# Nanobody variants against a bacterial DUF2288 domain-containing protein

Target, a bacterial DUF2288 domain-containing protein: MQDIKDKLAEDIADIEWKDLIPHSQRDAIIVVTPHLDLLDVGVAIASDNTQSVQHWISESLIYKPSAQQLSNWNAQPDTKFSTLIVQPFVLVAQSD

Starting nanobody, numbered sequentially rather than by an antibody scheme: QVQLVESGGGVVQPGRSLRLSCAASGFTIRHFDVGWYRQAPGKQRELVASIDSNGTTTNYADSVKGRFTISRDNSKNTMYLQMNSLKPEDTAVYYCATENDLGRYSLEYWGQGTQVTVSS

Predicted structure:
Amino acid sequence: MQDIKDKLAEDIADIEWKDLIPHSQRDAIIVVTPHLDLLDVGVAIASDNTQSVQHWISESLIYKPSAQQLSNWNAQPDTKFSTLIVQPFVLVAQSD
Amino acid sequence: QVQLVESGGGVVQPGRSLRLSCAASGFTIRHFDVGWYRQAPGKQRELVASIDSNGTTTNYADSVKGRFTISRDNSKNTMYLQMNSLKPEDTAVYYCATENDLGRYSLEYWGQGTQVTVSS
């Protein structure tokens, strides 16, 4: 039996910042720190696990992009991200 | 244990200054917007000043512009309100608050408040 985690894992893609800009303009981008698994965050949002999501927010493990991050990425639009869309949000982790 | 603790309130004469501090524990303010609110007896709580998570966008109530300055020090997990040229109408309980707005996952934390009394 394929669970929701397996389905979401198929949706992870490497996307350049230039292609994420429309999502940034609608304030949909959530940055996921390297200490969290992008997929685990995606599963929690898809499953409406509010307790886990709010815990990560309070620990600054997921957050909205800072103005400095947005400025840096706009200046280097080929910056790559591991990306997972879980509507209405777009989760990103910088690939390096 | 998430906690915001205000300090620096007191009783002062008109024209004097106070500096309020708000120390956060149990979470980091780095990615939160922060604000100071006040509530005078018989009135609704009102926004006094806010500063965004980046420290670049500030907003002030018209009644305090030019007299109050909000600031944050993320390395100390603390935010401040410098209140100069205090007036009797500034008398209120002052609350610090933090917010991280992620749609239905928004978090909002409040302090318990500190009294500021400006009396002649």

Every structure and outcome here reflects a computer model's view of the interface, not a laboratory measurement.

## The middle of CDR3

The first mutant carried Y105L. In the starting nanobody, the initial parent, Y105 lay against target I45, T50, V53 and F89 and hydrogen-bonded to D48. Applied to this parent, the edit was predicted to disfavor binding. The model could not place the mutant reliably, suggesting that leucine was a poor substitute for the broad tyrosine ring.

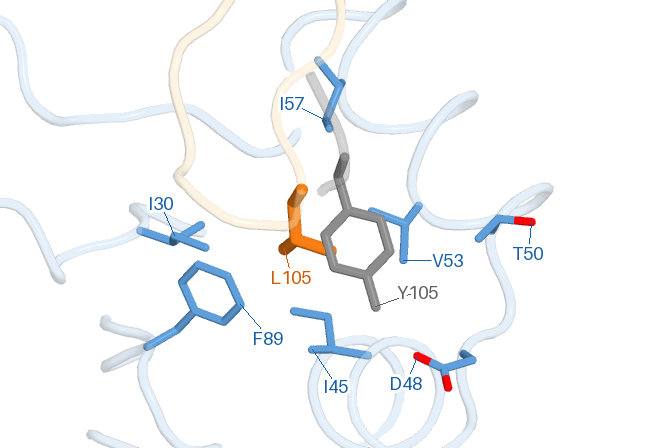
Y105L near target I45, D48, T50, V53 and F89, with the old side chain gray, the new one orange and target residues blue. Dashes in these pictures mark polar contacts in a single prediction; the discussion ignores those that don't recur across predictions.

R104N replaced an arginine that formed a salt bridge with target D48. In silico, affinity was essentially unaltered, and the parent was kept. The asparagine found no lasting partner, so the bridge probably contributed little, as often happens when water competes for the charges.

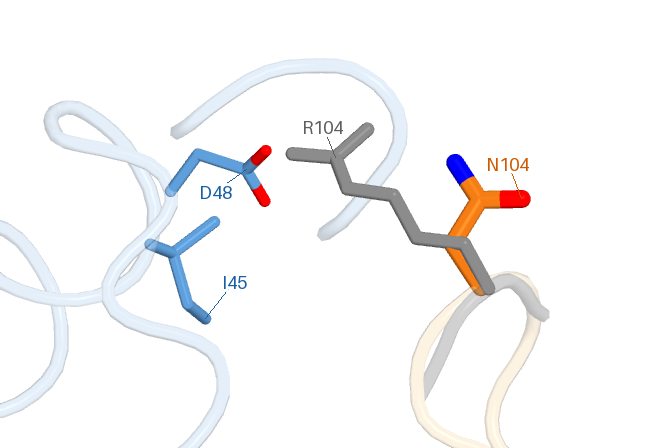
R104N beside target I45 and D48.

L102I reshaped a side chain that touched target I30, I57 and K64. According to the model, it likely enhanced binding, and this mutant became the parent. Isoleucine kept those contacts and added target Y63, perhaps because its different branching fitted this largely nonpolar patch better.

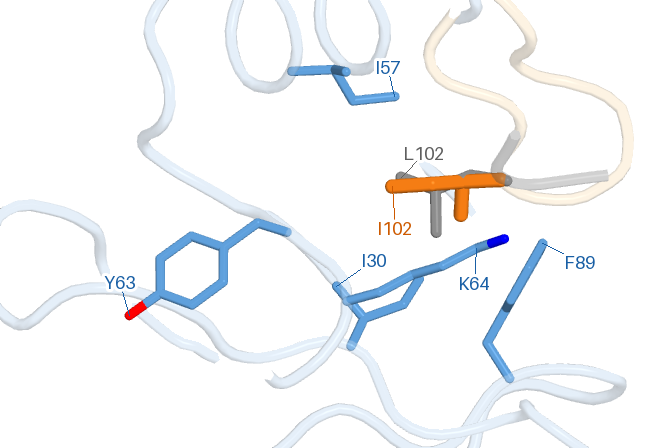
L102I among target I30, I57, Y63 and K64.

I102R then replaced that isoleucine where it met target I30, I57, Y63 and K64. The mutant was expected to bind far less avidly than the parent. No dependable pose emerged, plausibly because burying a charge among nonpolar groups is costly.

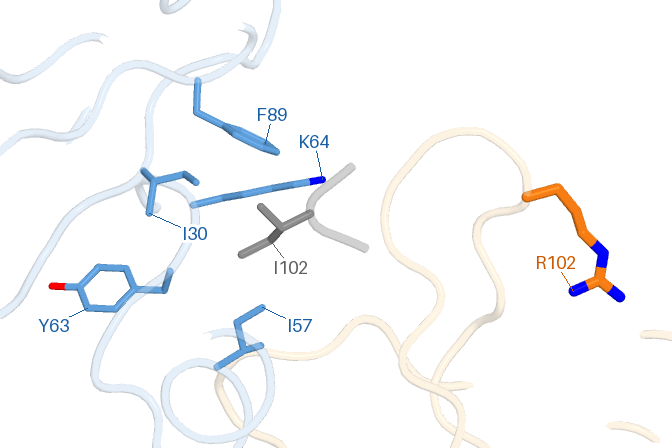
I102R overlaid on the parent's pose, near target I30, I57, Y63 and K64.

R104G removed the arginine side chain, which in this parent paired with target D48; the residue also hydrogen-bonded to the backbone of target I45. On evaluation, predicted binding was about as strong as before, and the parent stayed. Glycine only grazed target F89, and binder Y105 lost its contact with that residue. The arginine again seemed dispensable.

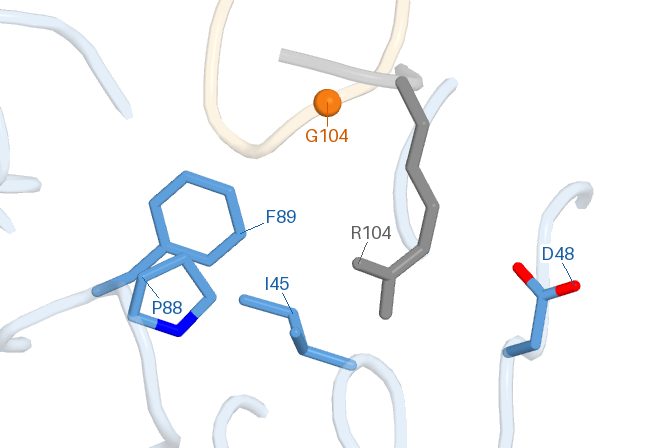
R104G near target I45, D48 and F89.

## CDR3 and its neighboring loops

The next mutant combined N54V in CDR2 with L107E in CDR3. N54 touched target S66 and A67, hydrogen-bonding to the latter's backbone, while L107 rested on target Q54, I57 and S58. Together, the edits disfavored binding in the model.

V54 retained only target S66, and E107 only target Q54, with which it formed a hydrogen bond. Binder I102 also lost target Y63, and binder S106 its backbone hydrogen bond to target Q54. Either the missing CDR2 bond or reduced nonpolar cover on the target helix could have been responsible.

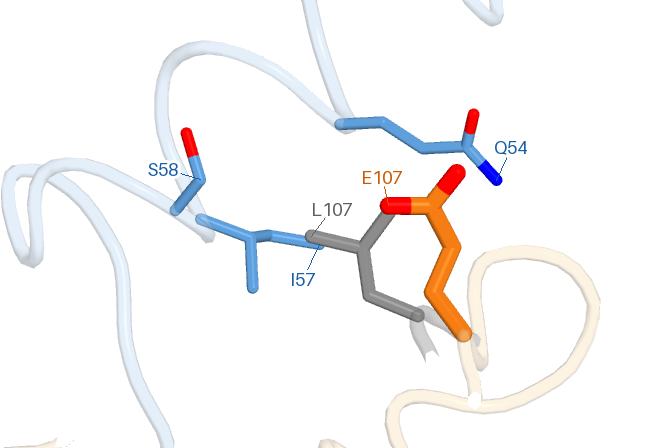
L107E against target Q54, I57 and S58.

Y105L was next made in the I102 parent, where the tyrosine contacted target T50, V53 and F89. Computed affinity fell sharply, and the binding pose was uncertain. This parent lacked the tyrosine's hydrogen bond to target D48, which pointed to the ring itself as important.

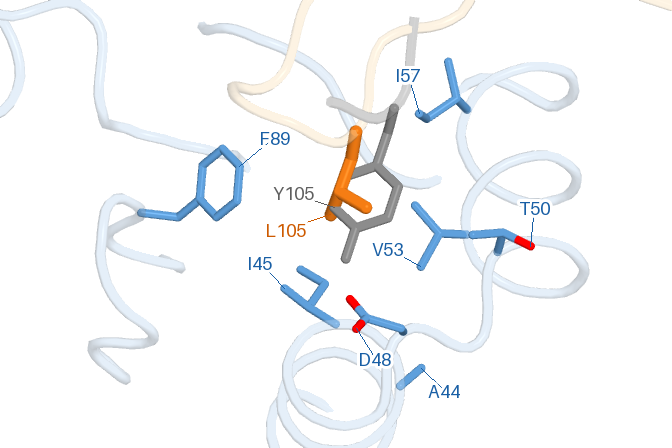
Y105L among target T50, V53 and F89.

R104I exchanged the arginine that engaged target I45 and D48 for a branched, nonpolar residue. Judging by the model, it likely had no real effect on binding, and it was not carried forward. Isoleucine merely brushed target F89, consistent with a tolerant position.

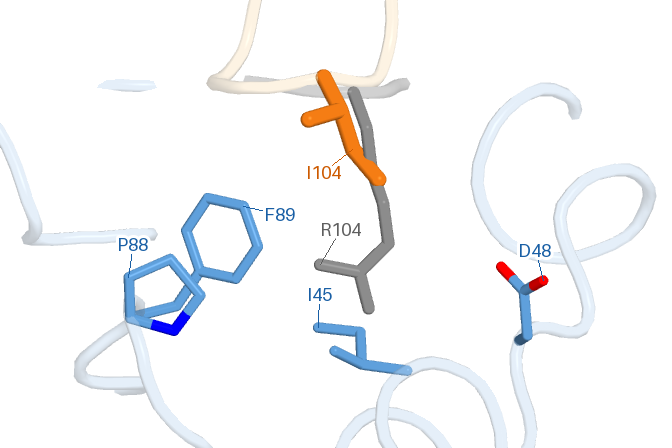
R104I near target I45, D48 and F89.

H31G and Y109T came together. In CDR1, H31 lay against target S60 and Y63; in CDR3, Y109 just reached target S58. This mutant was predicted to bind much less avidly than the parent and could not be positioned with confidence. Losing the histidine ring may have removed useful packing and loosened CDR1, but the pairing left each edit's share unknown.

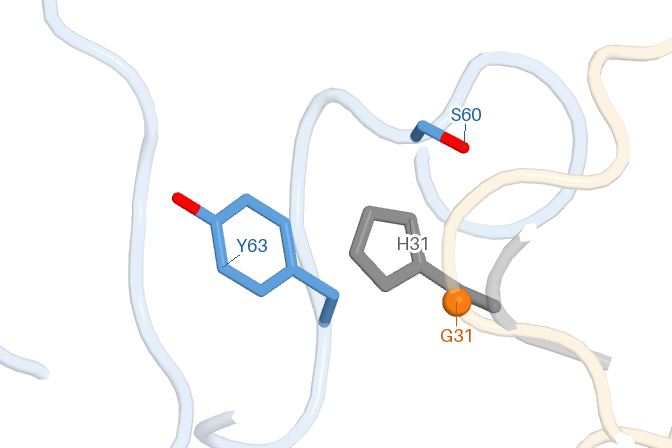
H31G beside target S60 and Y63.

Another mutant paired N54E with G103A. N54 contacted target S66 and A67, and G103 skimmed target F89. When evaluated, it matched the parent in predicted binding, and neither edit was kept. E54 preserved both contacts and the hydrogen bond to the target A67 backbone, while A103 settled against target F89. Any gain may have been offset elsewhere, as binder I102 lost target K64, binder Y105 lost target F89, and binder S106 lost its bond to target Q54.

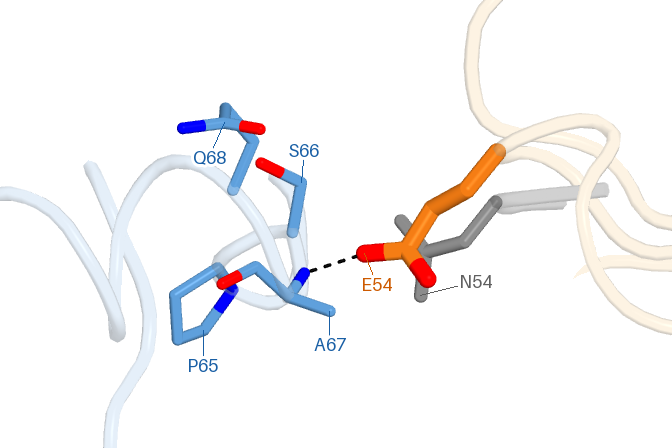
N54E beside target S66 and A67.

## CDR3 along the target helix

N100V and R104K changed an asparagine resting on target I57 and the arginine that engaged target I45 and D48. Applied to the parent, the pair strongly favored predicted binding, and both edits were carried forward.

V100 only brushed target I57, and K104 kept the salt bridge without the bond to the target I45 backbone. Binder Y105 gained target Q54, while binder I102 lost target Y63. These shifts did not explain so large a gain, and neither edit was tested alone.

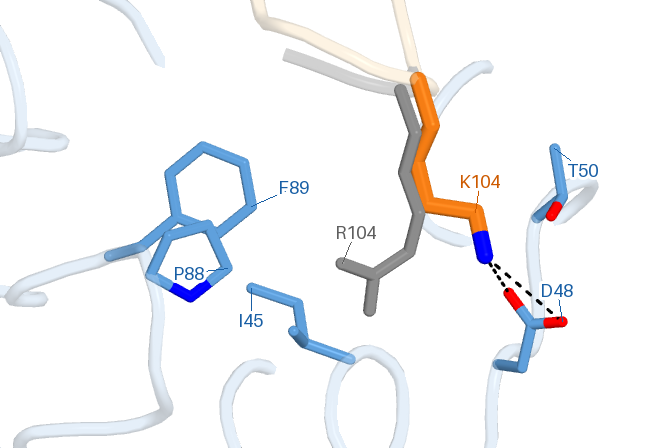
R104K near target I45, D48 and T50.

D101L and Y105F followed. D101 hydrogen-bonded through its backbone to target K64, and Y105 touched target I45, T50, V53, Q54 and F89. In silico, the pair lowered affinity greatly.

L101 kept the backbone bond, but F105 lost target Q54 and F89. Binder F27 and T28 lost their contacts with target S58, and binder I102 traded target K64 for Y63. Such scattered changes suggested that the nanobody had shifted, though either edit could have caused it.

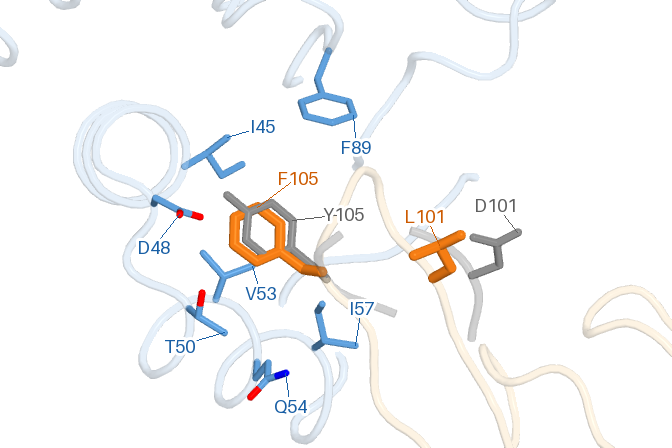
Y105F with D101L, showing target I45, T50, V53, Q54 and F89.

Y105I put isoleucine where the tyrosine spanned target I45, T50, V53, Q54 and F89. The model indicated that binding was likely much diminished, and it offered no reliable pose. A short, branched side chain probably could not cover the same surface.

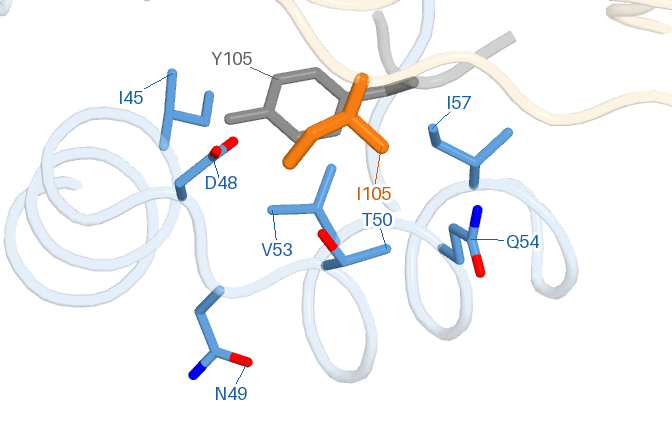
Y105I among target I45, T50, V53 and Q54.

L107N substituted a similarly sized polar residue for the leucine lying on target Q54, I57 and S58. The mutant was expected to bind far less avidly than the parent. Asparagine scarcely reached target Q54, which also lost its contact with binder Y105 and its hydrogen bond with binder S106. Leucine's nonpolar packing probably held this stretch of CDR3 against the helix.

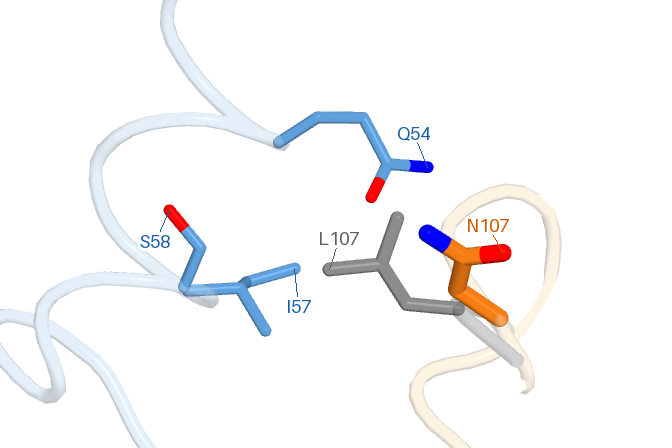
L107N against target Q54, I57 and S58.

Y109V shortened a residue that made only glancing contact with target S58. On evaluation, modelled binding was weaker than the parent's. Valine made no persistent target contact, and binder Y105 lost target Q54. Direct contacts explained little here; Y109 may instead have supported the shape of CDR3.

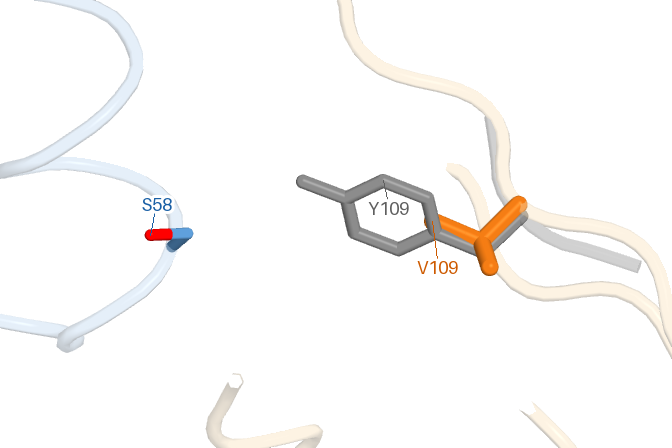
Y109V near target S58.

## The surface around target F89

Y105P introduced proline at the position touching target I45, T50, V53, Q54 and F89. In the parent, this edit was computed to disfavor binding heavily, leaving no trustworthy pose. Proline removed the aromatic ring and may also have distorted the loop's backbone.

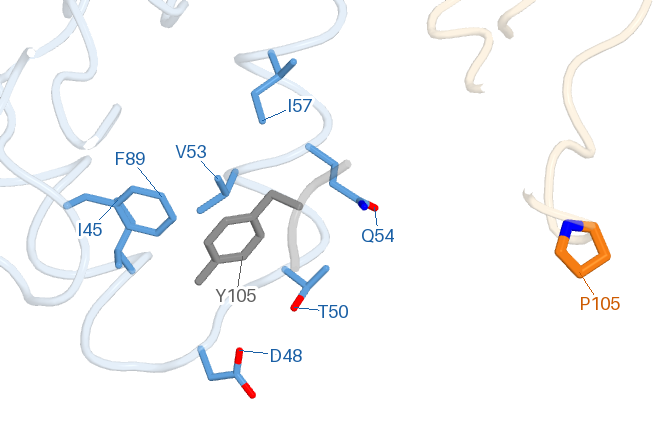
Y105P overlaid on the parent's pose, near target I45, T50, V53, Q54 and F89.

I102F enlarged a side chain that by then contacted target I30, I57, K64 and F89. In silico, affinity rose, and the mutant became the parent. Phenylalanine gave up target K64, kept the others and added I62 and Y63, while binder Y105 gained a hydrogen bond to target D48. The ring probably filled this hydrophobic patch more completely.

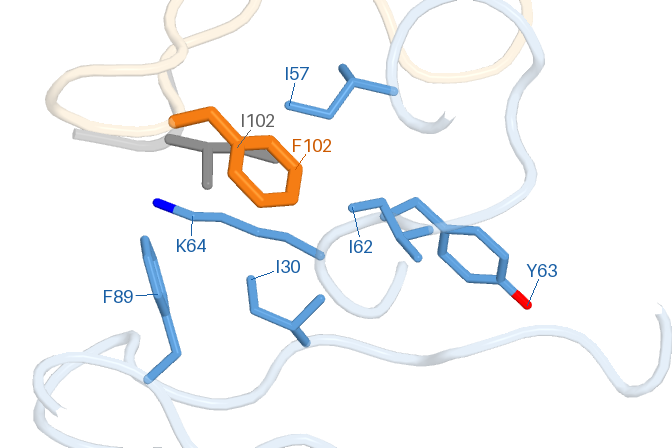
I102F among target I30, I57, I62, Y63 and F89.

Y105K replaced a tyrosine that now lay against target T50, V53, Q54 and F89, hydrogen-bonding to D48 and, through its backbone, to Q54. By the model's account, binding was likely greatly diminished, with no convincing pose. Any attraction between lysine and target D48 apparently could not make up for the ring.

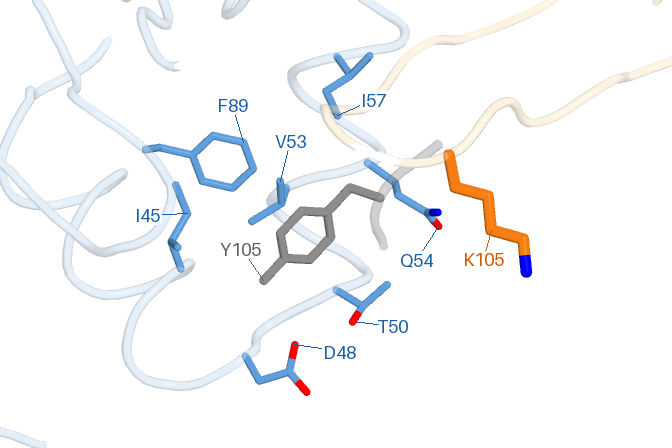
Y105K overlaid on the parent's pose, near target D48, T50, V53, Q54 and F89.

Y105L was also made in the F102 parent, where the tyrosine had those same contacts. This mutant was predicted to bind far less avidly, and its placement was unresolved. Better packing at binder position 102 did not appear to relieve the need for tyrosine at 105.

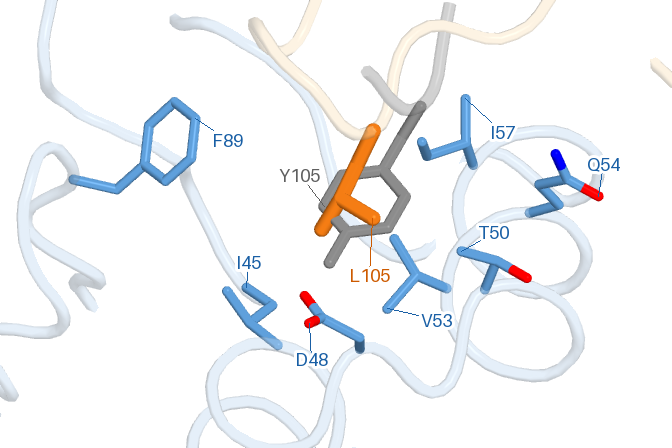
Y105L among target D48, T50, V53, Q54 and F89.

## The whole interface

The best design carried N100V, L102F and R104K relative to the start. It was predicted to bind far better than the starting nanobody, with a confidently modelled interface.

Its sequence: QVQLVESGGGVVQPGRSLRLSCAASGFTIRHFDVGWYRQAPGKQRELVASIDSNGTTTNYADSVKGRFTISRDNSKNTMYLQMNSLKPEDTAVYYCATEVDFGKYSLEYWGQGTQVTVSS

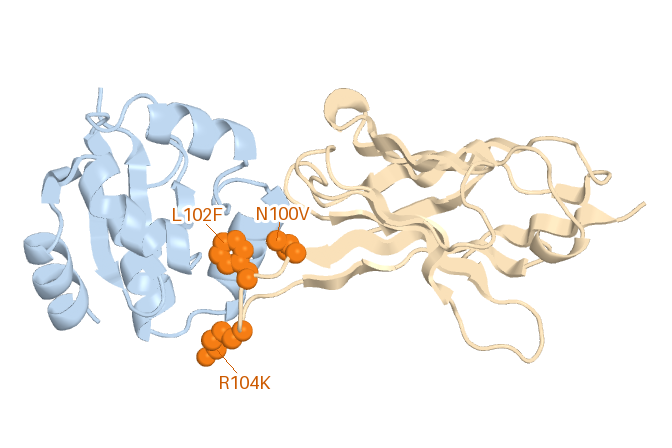
The whole complex, with the target pale blue, the binder pale orange and the N100V, L102F and R104K side chains as orange spheres.

The predictions favored an interface carried by binder positions 102, 105 and 107. Position 102 preferred a large hydrophobic residue: isoleucine improved on leucine and phenylalanine on isoleucine, whereas arginine fared very poorly. Position 105 favored tyrosine over leucine, isoleucine, proline and lysine; phenylalanine also lost, but was tried only alongside D101L. Position 107 favored nonpolar leucine over asparagine and possibly glutamate.

Around this core, the predictions supported keeping binder V100 and K104 as a pair, although 104 otherwise tolerated varied side chains. They also favored retaining binder Y109 and, less certainly, H31, while position 54 accommodated asparagine or glutamate near the target A67 backbone. The changes to avoid were charge at 102, polarity at 107 and loss of the tyrosine ring at 105.